Nanobody substitutions against a DUF6898 domain-containing protein

The target, a DUF6898 domain-containing protein from a Rhodospirillales bacterium: MEYKNVKLRKVYFEFHQVGRARKCVAIDPITGREITMVCAPGYSVSALKKMAARKLAYVIWKDREKRRQT

The starting nanobody: QVQLVESGGGSVQAGGSLRLSCAASGYTSRIIWLGWFRQAPGKEREGVAALIVKILEPYYADSVKGRFTVSLDNAKNTVYLQMNSLKPEDTALYYCAAKVRLSISGGYFTTKTYWGQGTQVTVSA

In silico complex, binder last:
Amino acid sequence: MEYKNVKLRKVYFEFHQVGRARKCVAIDPITGREITMVCAPGYSVSALKKMAARKLAYVIWKDREKRRQT
Amino acid sequence: QVQLVESGGGSVQAGGSLRLSCAASGYTSRIIWLGWFRQAPGKEREGVAALIVKILEPYYADSVKGRFTVSLDNAKNTVYLQMNSLKPEDTALYYCAAKVRLSISGGYFTTKTYWGQGTQVTVSA
């Protein structure tokens, strides 16, 4: 997938309890672009971080594709 | 609301230095991220240098590592960009940006981005 070519050197993570949901926030620190992901139960912190980082990479790739088409 | 005012731009010869300032005012205690972007004519705006405010950790684009330094003076609510060893390709309009986390009901939050108007940096060969 083309968004796998988005390389994130460092990602800043936060974990929040929001009501009954646990959420992971991943931030690309150079641009401040962020995503929020619902934390599925049963996953390790390391696995959740990898999942959130993939979502962040996809969003950054999508933003770049939008700019190319305009 | 947060207002951002950049200053310190100008013209220099290659190899020179400039220091940009960005003074923040308003609800500055809710800023989570402060950064610098630049845009040269005909190019996309790109991130240059930034801080995660909670941990005061700096991050740099590869093109500026070792030459640029970002820092924050919390007492003055001012973020700085020290630019050394400037090159003609650093010529651009430089923008300060802040991301503010706003709480909404139920422990949810949203993030809003504020931009300065920009300050011009011109580096001649």
């Amino acid at each position: 997938m083309e968004y796998k070519n988005v390389k994130l050197r460092k990602v800043y993570f936060e974990f929040h309890q929001v009501g009954r949901a646990r959420k992971c926030v991943a931030i690309d620190p150079i641009t401040g672009r962020e995503i929020t992901m619902v934390c599925a139960p049963g996953y390790s912190v390391s696995a959740l971080k990898k999942m959130a980082a993939r979502k962040l990479a996809y969003v950054i790739w999508k933003d770049r594709e939008k700019r190319r088409q305009t | 609301q947060v207002q951002l005012v950049e200053s310190g731009g100008g013209s220099v010869q290659a190899g020179g230095s400039l220091r940009l300032s960005c003074a923040a005012s308003g609800y500055t205690s809710r800023i989570i991220w402060l950064g610098w972007f630049r845009q040269a004519p005909g190019k996309e705006r790109e991130g240059v240098a930034a801080l995660i405010v909670k941990i005061l950790e700096p991050y740099y684009a590869d093109s500026v590592k070792g030459r640029f330094t970002v820092s924050l003076d919390n007492a003055k609510n001012t973020v700085y960009l020290q630019m050394n060893s400037l090159k003609p390709e650093d010529t651009a309009l430089y923008y300060c940006a802040a991301k503010v986390r706003l709480s909404i009901s139920g422990g949810y939050f949203t993030t809003k981005t504020y931009w300065g108007q920009g300050t011009q940096v011109t580096v001649s060969a």

Residues are numbered sequentially along each chain, not by an antibody scheme. The site is a set of target strands with adjoining loops. The target's Pro29 to Gly32 loop meets the binder's Trp33 (CDR1), Phe37 (framework), Ala50, Ile52 and Tyr59 (CDR2), and Lys99 (CDR3). On the strands, the target offers CDR3 the acidic Glu14 and Glu34, along with a packing surface around His16, Val18 and Val25.

All structures and effects here are computed: each verdict comes from a modelled interface, with no assay behind it. Each mutant is built from and compared with the incumbent, the best design so far.

The first mutant combines Ile52 to Ala, Tyr59 to Leu and Tyr108 to Asn, and is predicted to be strongly deleterious. In the starting binder, Ile52 rests against the target's Tyr12 and Pro29, Tyr59 against its Lys10 and Pro29, and Tyr108 of CDR3 against its Val18 and Lys23. The mutant cannot be placed reliably on the target. Smaller side chains plausibly give up too much packing, though no single substitution can be blamed.

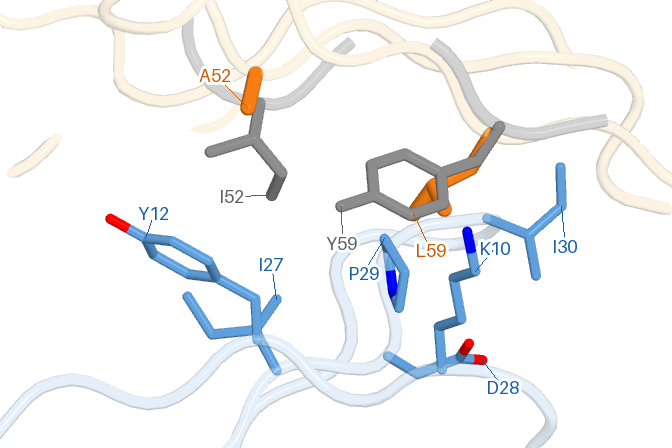
Ile52 to Ala and Tyr59 to Leu, overlaid on the earlier pose near target Lys10, Tyr12 and Pro29, with old side chains gray, new ones orange and target residues blue. Throughout, dashed lines are the polar contacts of just the one model drawn; the text counts only contacts that most of the models share.

Trp33 to Tyr, in CDR1, is predicted to improve binding. Tryptophan hydrogen-bonds to the backbone of target Pro29 and lies against Thr31 and Gly32. Tyrosine keeps that bond and lies against Pro29 and Gly32. Meanwhile, binder Ala50 trades target Ile30 for Pro29, and binder Lys99 gains a hydrogen bond to the target's Gly32 backbone and a salt bridge with Glu34. The smaller ring, still able to donate a hydrogen bond, may let the target loop settle more favorably. This mutant becomes the incumbent.

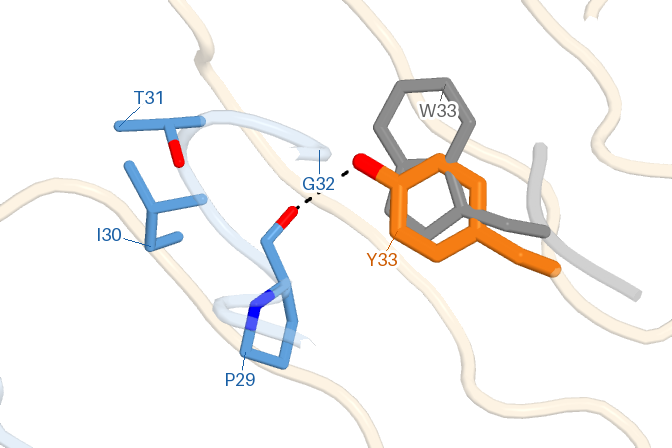
Trp33 to Tyr beside target Pro29, Ile30, Thr31 and Gly32.

With Tyr33 to Arg and Thr111 to Ser, predicted binding is greatly reduced. The incumbent's Tyr33 holds the target's Pro29 loop, while its Thr111, in CDR3, touches and hydrogen-bonds to target Glu34. No dependable complex emerges for the mutant. A flexible, charged arginine seems a poor replacement for the ring, but the serine may also contribute.

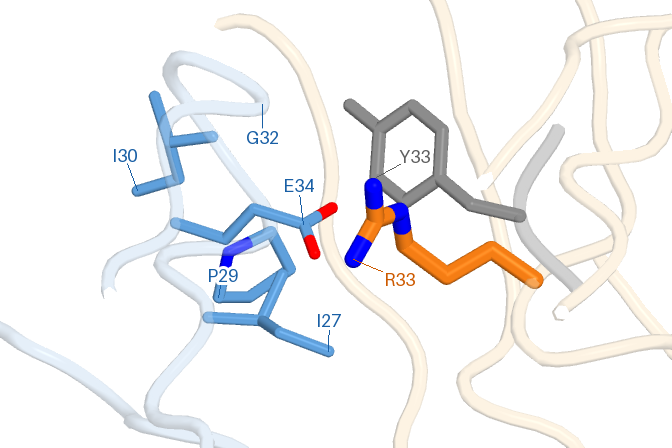
Tyr33 to Arg near target Ile27, Pro29 and Gly32.

Pairing Tyr33 to Arg with Lys99 to Leu is predicted to impair binding severely. The binding geometry becomes uncertain, so new contacts cannot be described. Chemically, the pair removes the ring that lies on target Pro29 and the amine that engages target Gly32 and Glu34, and either loss could matter.

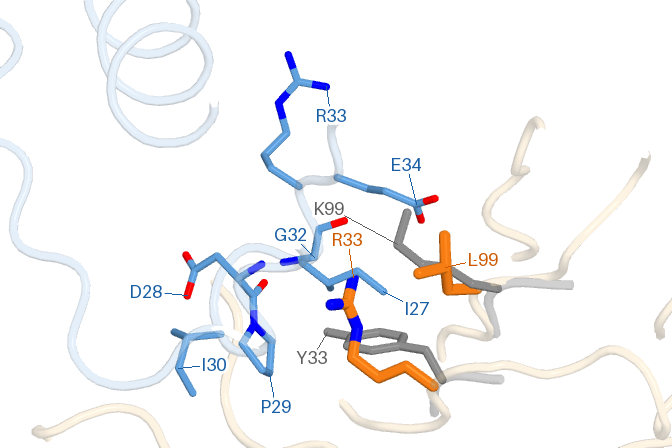
Tyr33 to Arg and Lys99 to Leu, superimposed on the earlier pose by target Pro29, Gly32 and Glu34.

Lys99 to Met, on its own, is expected to reduce affinity. Methionine leans on target Ile27 and Glu34 but reproduces neither the lysine's hydrogen bond to the Gly32 backbone nor its salt bridge. Binder Arg101 also loses its pairing with Glu34. Because methionine is similar in length and flexibility, the result suggests that the charged tip is what makes lysine useful here.

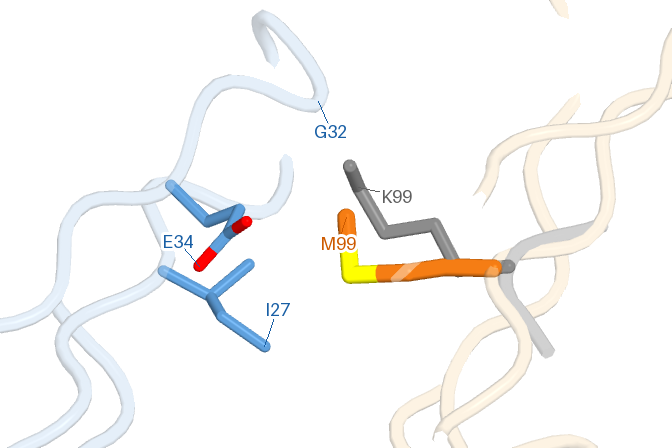
Lys99 to Met with target Ile27, Gly32 and Glu34.

Arg101 to Ile, in CDR3, is predicted to be neutral. Salt bridges with target Glu14 and Glu34 give way to packing against His16. In addition, binder Ile32 and Tyr33 pick up target Ile27, and binder Phe109 reaches target Val18. The added packing may offset the lost charge pairing. With no net gain, the incumbent keeps arginine.

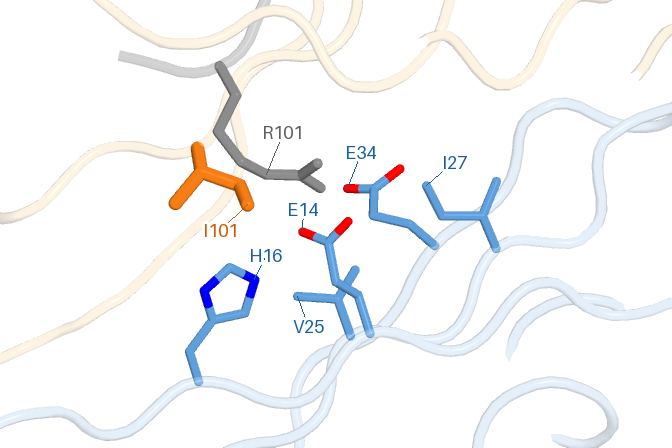
Arg101 to Ile among target Glu14, His16 and Glu34.

After Ile32 to Val, in CDR1, predicted binding is essentially unchanged. Isoleucine only grazes target Ile27, and the shorter valine makes no lasting contact, while binder Tyr33 now meets Ile27. So marginal a contact apparently costs little to lose. The substitution is not kept.

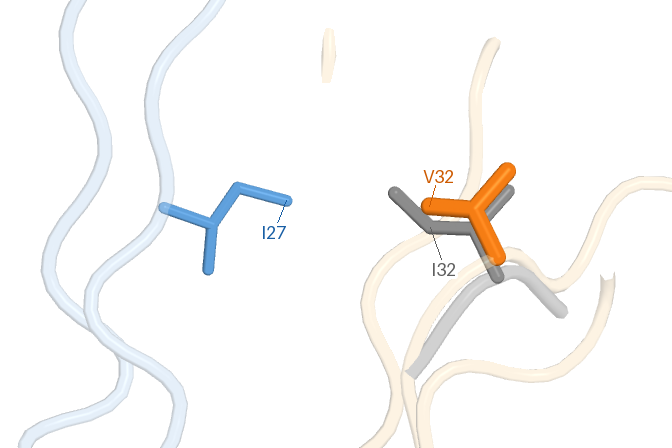
Ile32 to Val near target Ile27.

Ile32 to Leu together with Tyr59 to His is predicted to diminish binding sharply. The mutant has no trustworthy bound arrangement. Binder Ile32 hardly reaches the target, so suspicion falls on the smaller, more polar histidine replacing a ring that covers target Lys10 and Pro29. However, leucine could also disturb the shape of CDR1.

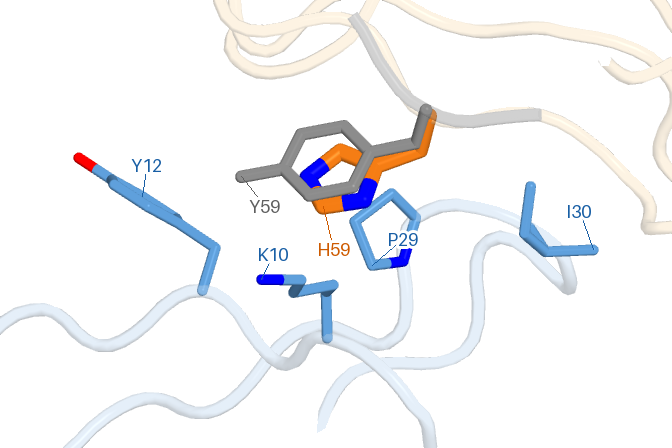
Tyr59 to His, overlaid on the earlier pose near target Lys10, Pro29 and Ile30.

Ala50 to Phe, in CDR2, is predicted to be highly deleterious. Alanine's methyl group sits directly against target Pro29, and with phenylalanine the nanobody finds no convincing placement. The likely reason is steric: a large ring would fill space that the target loop needs.

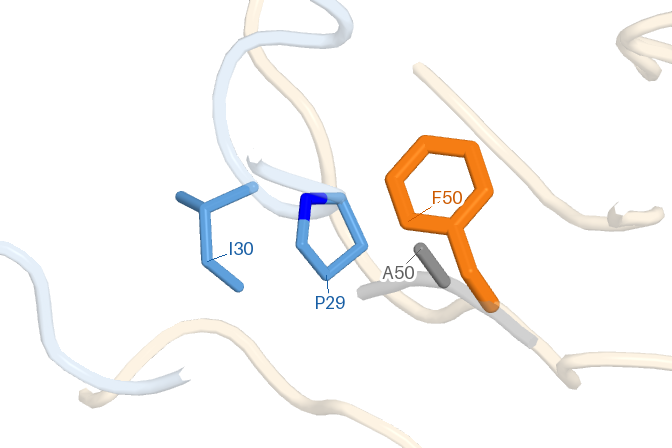
Ala50 to Phe beside target Pro29 and Ile30.

The mutant carrying Lys54 to Trp and Arg101 to Asn is expected to reduce affinity greatly. Binder Lys54, in CDR2, only brushes target Tyr12, while Arg101 pairs with target Glu14 and Glu34. The new contacts cannot be read with confidence. Since isoleucine is tolerated at position 101, lost charge alone is an unlikely explanation. The bulky tryptophan, or asparagine's poorer packing, may be responsible.

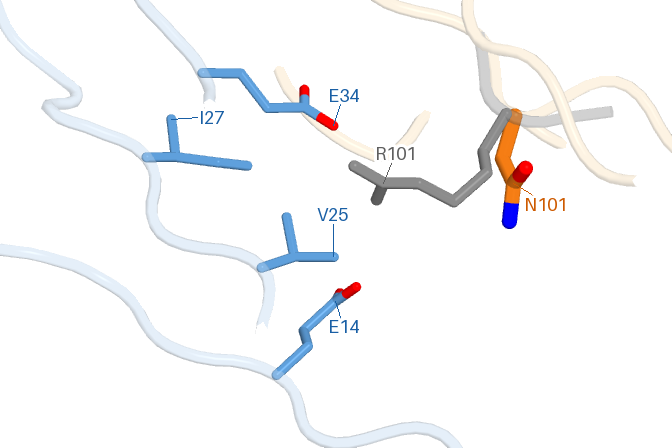
Arg101 to Asn, set on the earlier pose near target Glu14, Val25 and Glu34.

Tyr59 to Ser with Arg101 to Lys is predicted to impair binding. Serine touches target Pro29 and Ile30 but gives up tyrosine's contact with Lys10. The binder's new lysine, although positive, finds no steady partner, so conserving charge does not conserve arginine's salt bridges in this mutant. Either substitution could account for the decline.

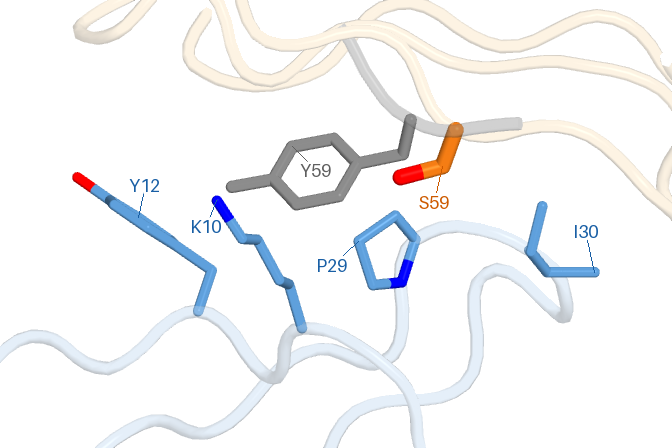
Tyr59 to Ser with target Lys10, Pro29 and Ile30.

When Tyr33 to Arg accompanies Arg101 to Lys, predicted binding is drastically reduced. The old side chains engage the target's Pro29 loop and its glutamates, respectively, and the new ones cannot be located reliably. Every mutant containing Arg33 fares this way, which casts suspicion on that residue, although it never appears alone.

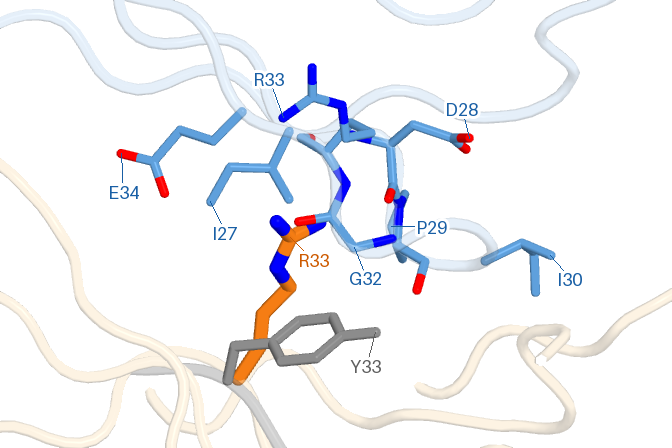
Tyr33 to Arg, superimposed on the earlier pose by target Pro29, Gly32 and Glu34.

Pro58 to Thr and Tyr59 to Thr, adjacent in CDR2, are together predicted to boost binding. Proline has no stable contact, whereas Thr58 hydrogen-bonds through its backbone to target Lys10. Thr59 lies on target Pro29 and Ile30 in place of Lys10 and Pro29, and binder Phe109 gains target Val18. Replacing proline frees a backbone amide and relaxes the chain, which may permit the new bond. The methyl group of Thr59 may also suit the nonpolar loop residues. The effects cannot be separated, and both substitutions join Tyr33 in the incumbent.

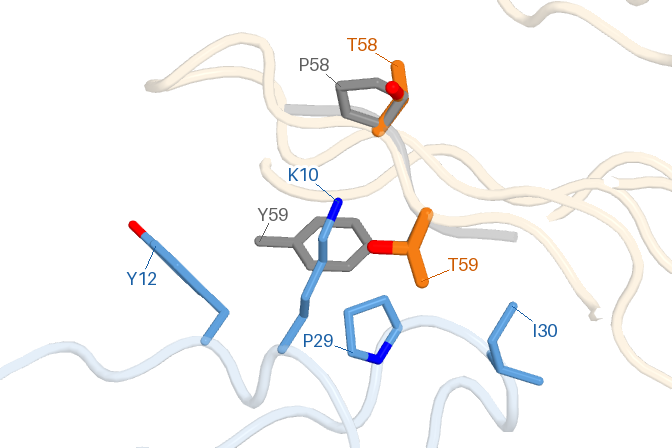
Pro58 to Thr and Tyr59 to Thr near target Lys10, Pro29 and Ile30.

In CDR3, the combination of Leu102 to Phe, Ser103 to Tyr and Ile104 to Leu is predicted to be beneficial. None of these positions contacts the target consistently, before or after, so contacts do not explain the gain. An effect on the loop's conformation is possible. All three pass into the new incumbent.

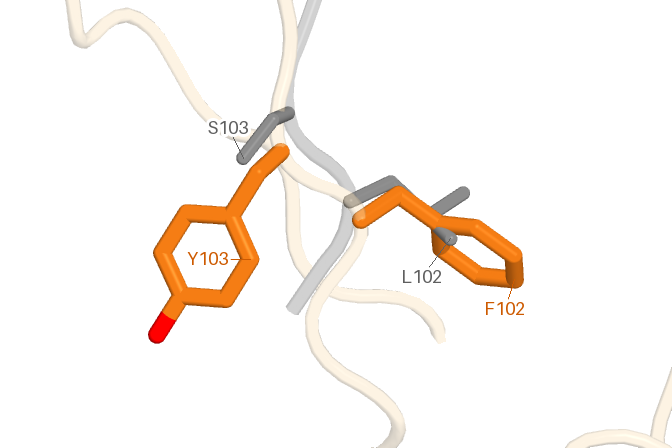
Leu102 to Phe and Ser103 to Tyr, with no target residue near enough to draw.

Thr111 to Ile leaves predicted binding about the same. In this incumbent, threonine simply rests against target Glu34. Isoleucine keeps that contact and adds target Val25, while binder Ile32 and Tyr33 gain packing with target Ile27, and binder Lys99 with Glu34. More contacts need not mean a better design, and threonine stays.

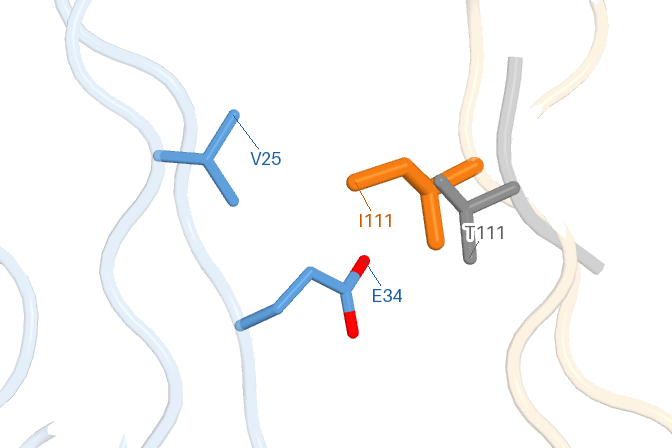
Thr111 to Ile beside target Val25 and Glu34.

Ser105 to Gly, in CDR3, is predicted to be neutral. Neither residue holds a contact with the target. Elsewhere, binder Glu57 stops leaning on target Lys10, with little apparent cost. The incumbent stands.

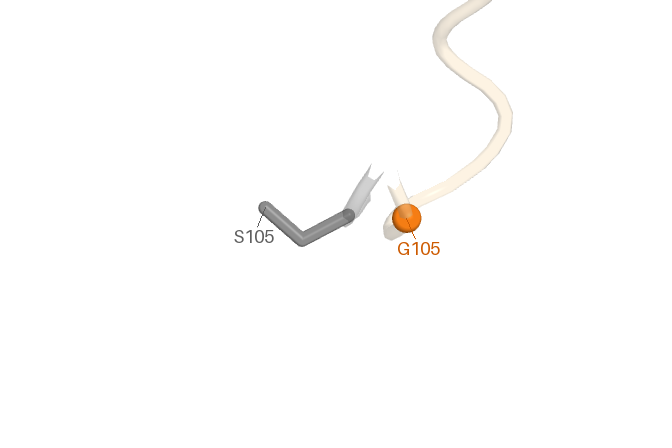
Ser105 to Gly, with no target residue within drawing range.

Lys99 to Leu, now alone, is predicted to diminish binding greatly. The incumbent's lysine lies along target Ile27 and Gly32, hydrogen-bonds to the Gly32 backbone and pairs with Glu34. Leucine offers only packing, against Ile27 and Glu34, and binder Glu57 again loses target Lys10. As with methionine, a nonpolar side chain probably leaves the target's carbonyl and carboxylate without a good partner. Lysine is retained.

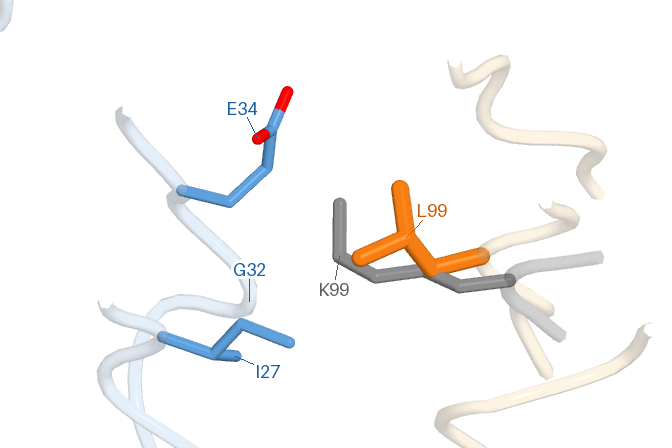
Lys99 to Leu with target Ile27, Gly32 and Glu34.

With Thr110 to Val, predicted binding is effectively unchanged. This CDR3 position has no persistent target contact in either form, which fits its indifference to exchanging a hydroxyl for a methyl group. The substitution is not carried forward.

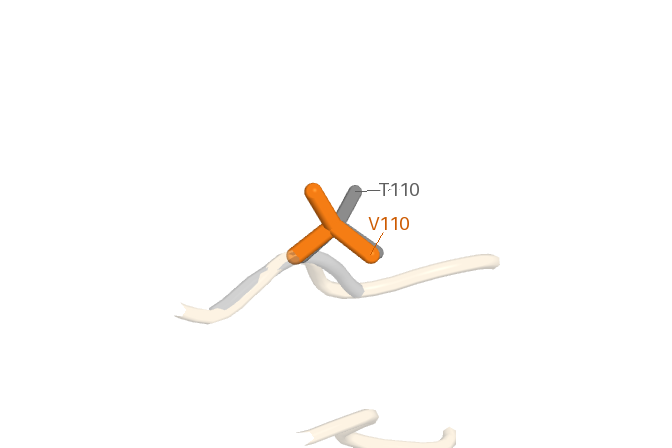
Thr110 to Val, with no target residue close enough to show.

The best design overall therefore carries Trp33 to Tyr, Pro58 to Thr, Tyr59 to Thr, Leu102 to Phe, Ser103 to Tyr and Ile104 to Leu. Its predicted binding is much improved over the start, although confidence in the modelled interface is only moderate.

Its sequence: QVQLVESGGGSVQAGGSLRLSCAASGYTSRIIYLGWFRQAPGKEREGVAALIVKILETTYADSVKGRFTVSLDNAKNTVYLQMNSLKPEDTALYYCAAKVRFYLSGGYFTTKTYWGQGTQVTVSA

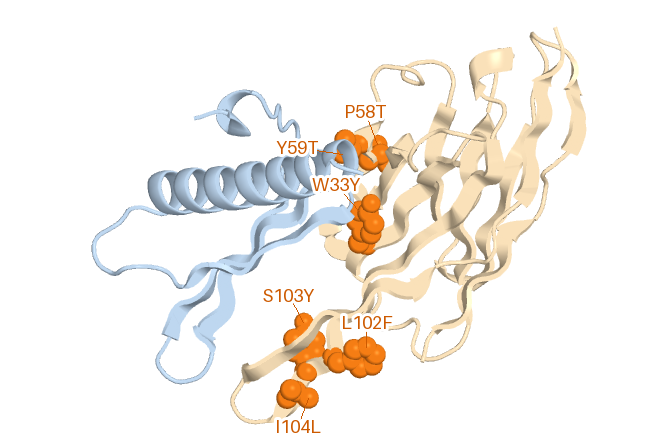
The whole final complex, with the target pale blue, the binder pale orange and side chains that differ from the start as orange spheres.

For this target, the predictions favor a binder that fits closely around the Pro29 to Gly32 loop and hydrogen-bonds to its backbone. The clearest evidence comes from single substitutions. Binder position 33 prefers tyrosine to tryptophan, position 50 prefers a small alanine to a bulky ring, and position 99 prefers a lysine that can serve both target Gly32 and Glu34. Threonines at binder positions 58 and 59 are favored as a pair, reaching target Lys10, Pro29 and Ile30. Phe102, Tyr103 and Leu104 are favored as a group, for reasons that remain unclear.

Around this core, the final design places Ile52 and Ile55 on target Tyr12, Phe37 on target Thr31, Tyr108 on target Val18, and Phe109 on target His16 and Val25. Its Glu44 and Asp62 pair with the target's Arg67 and Arg9, respectively, and its Gly106 bonds backbone to backbone with target Gly19. None of these binder residues is tested alone. Binder Arg101, which ends up paired with target Glu14, and Thr111 each tolerate isoleucine, and positions 32, 105 and 110 accept the small changes tried.

The predictions argue against bulk at binder position 50 and nonpolar replacements at 99. Less directly, they also argue against arginine at 33 and against shrinking several packing residues at once.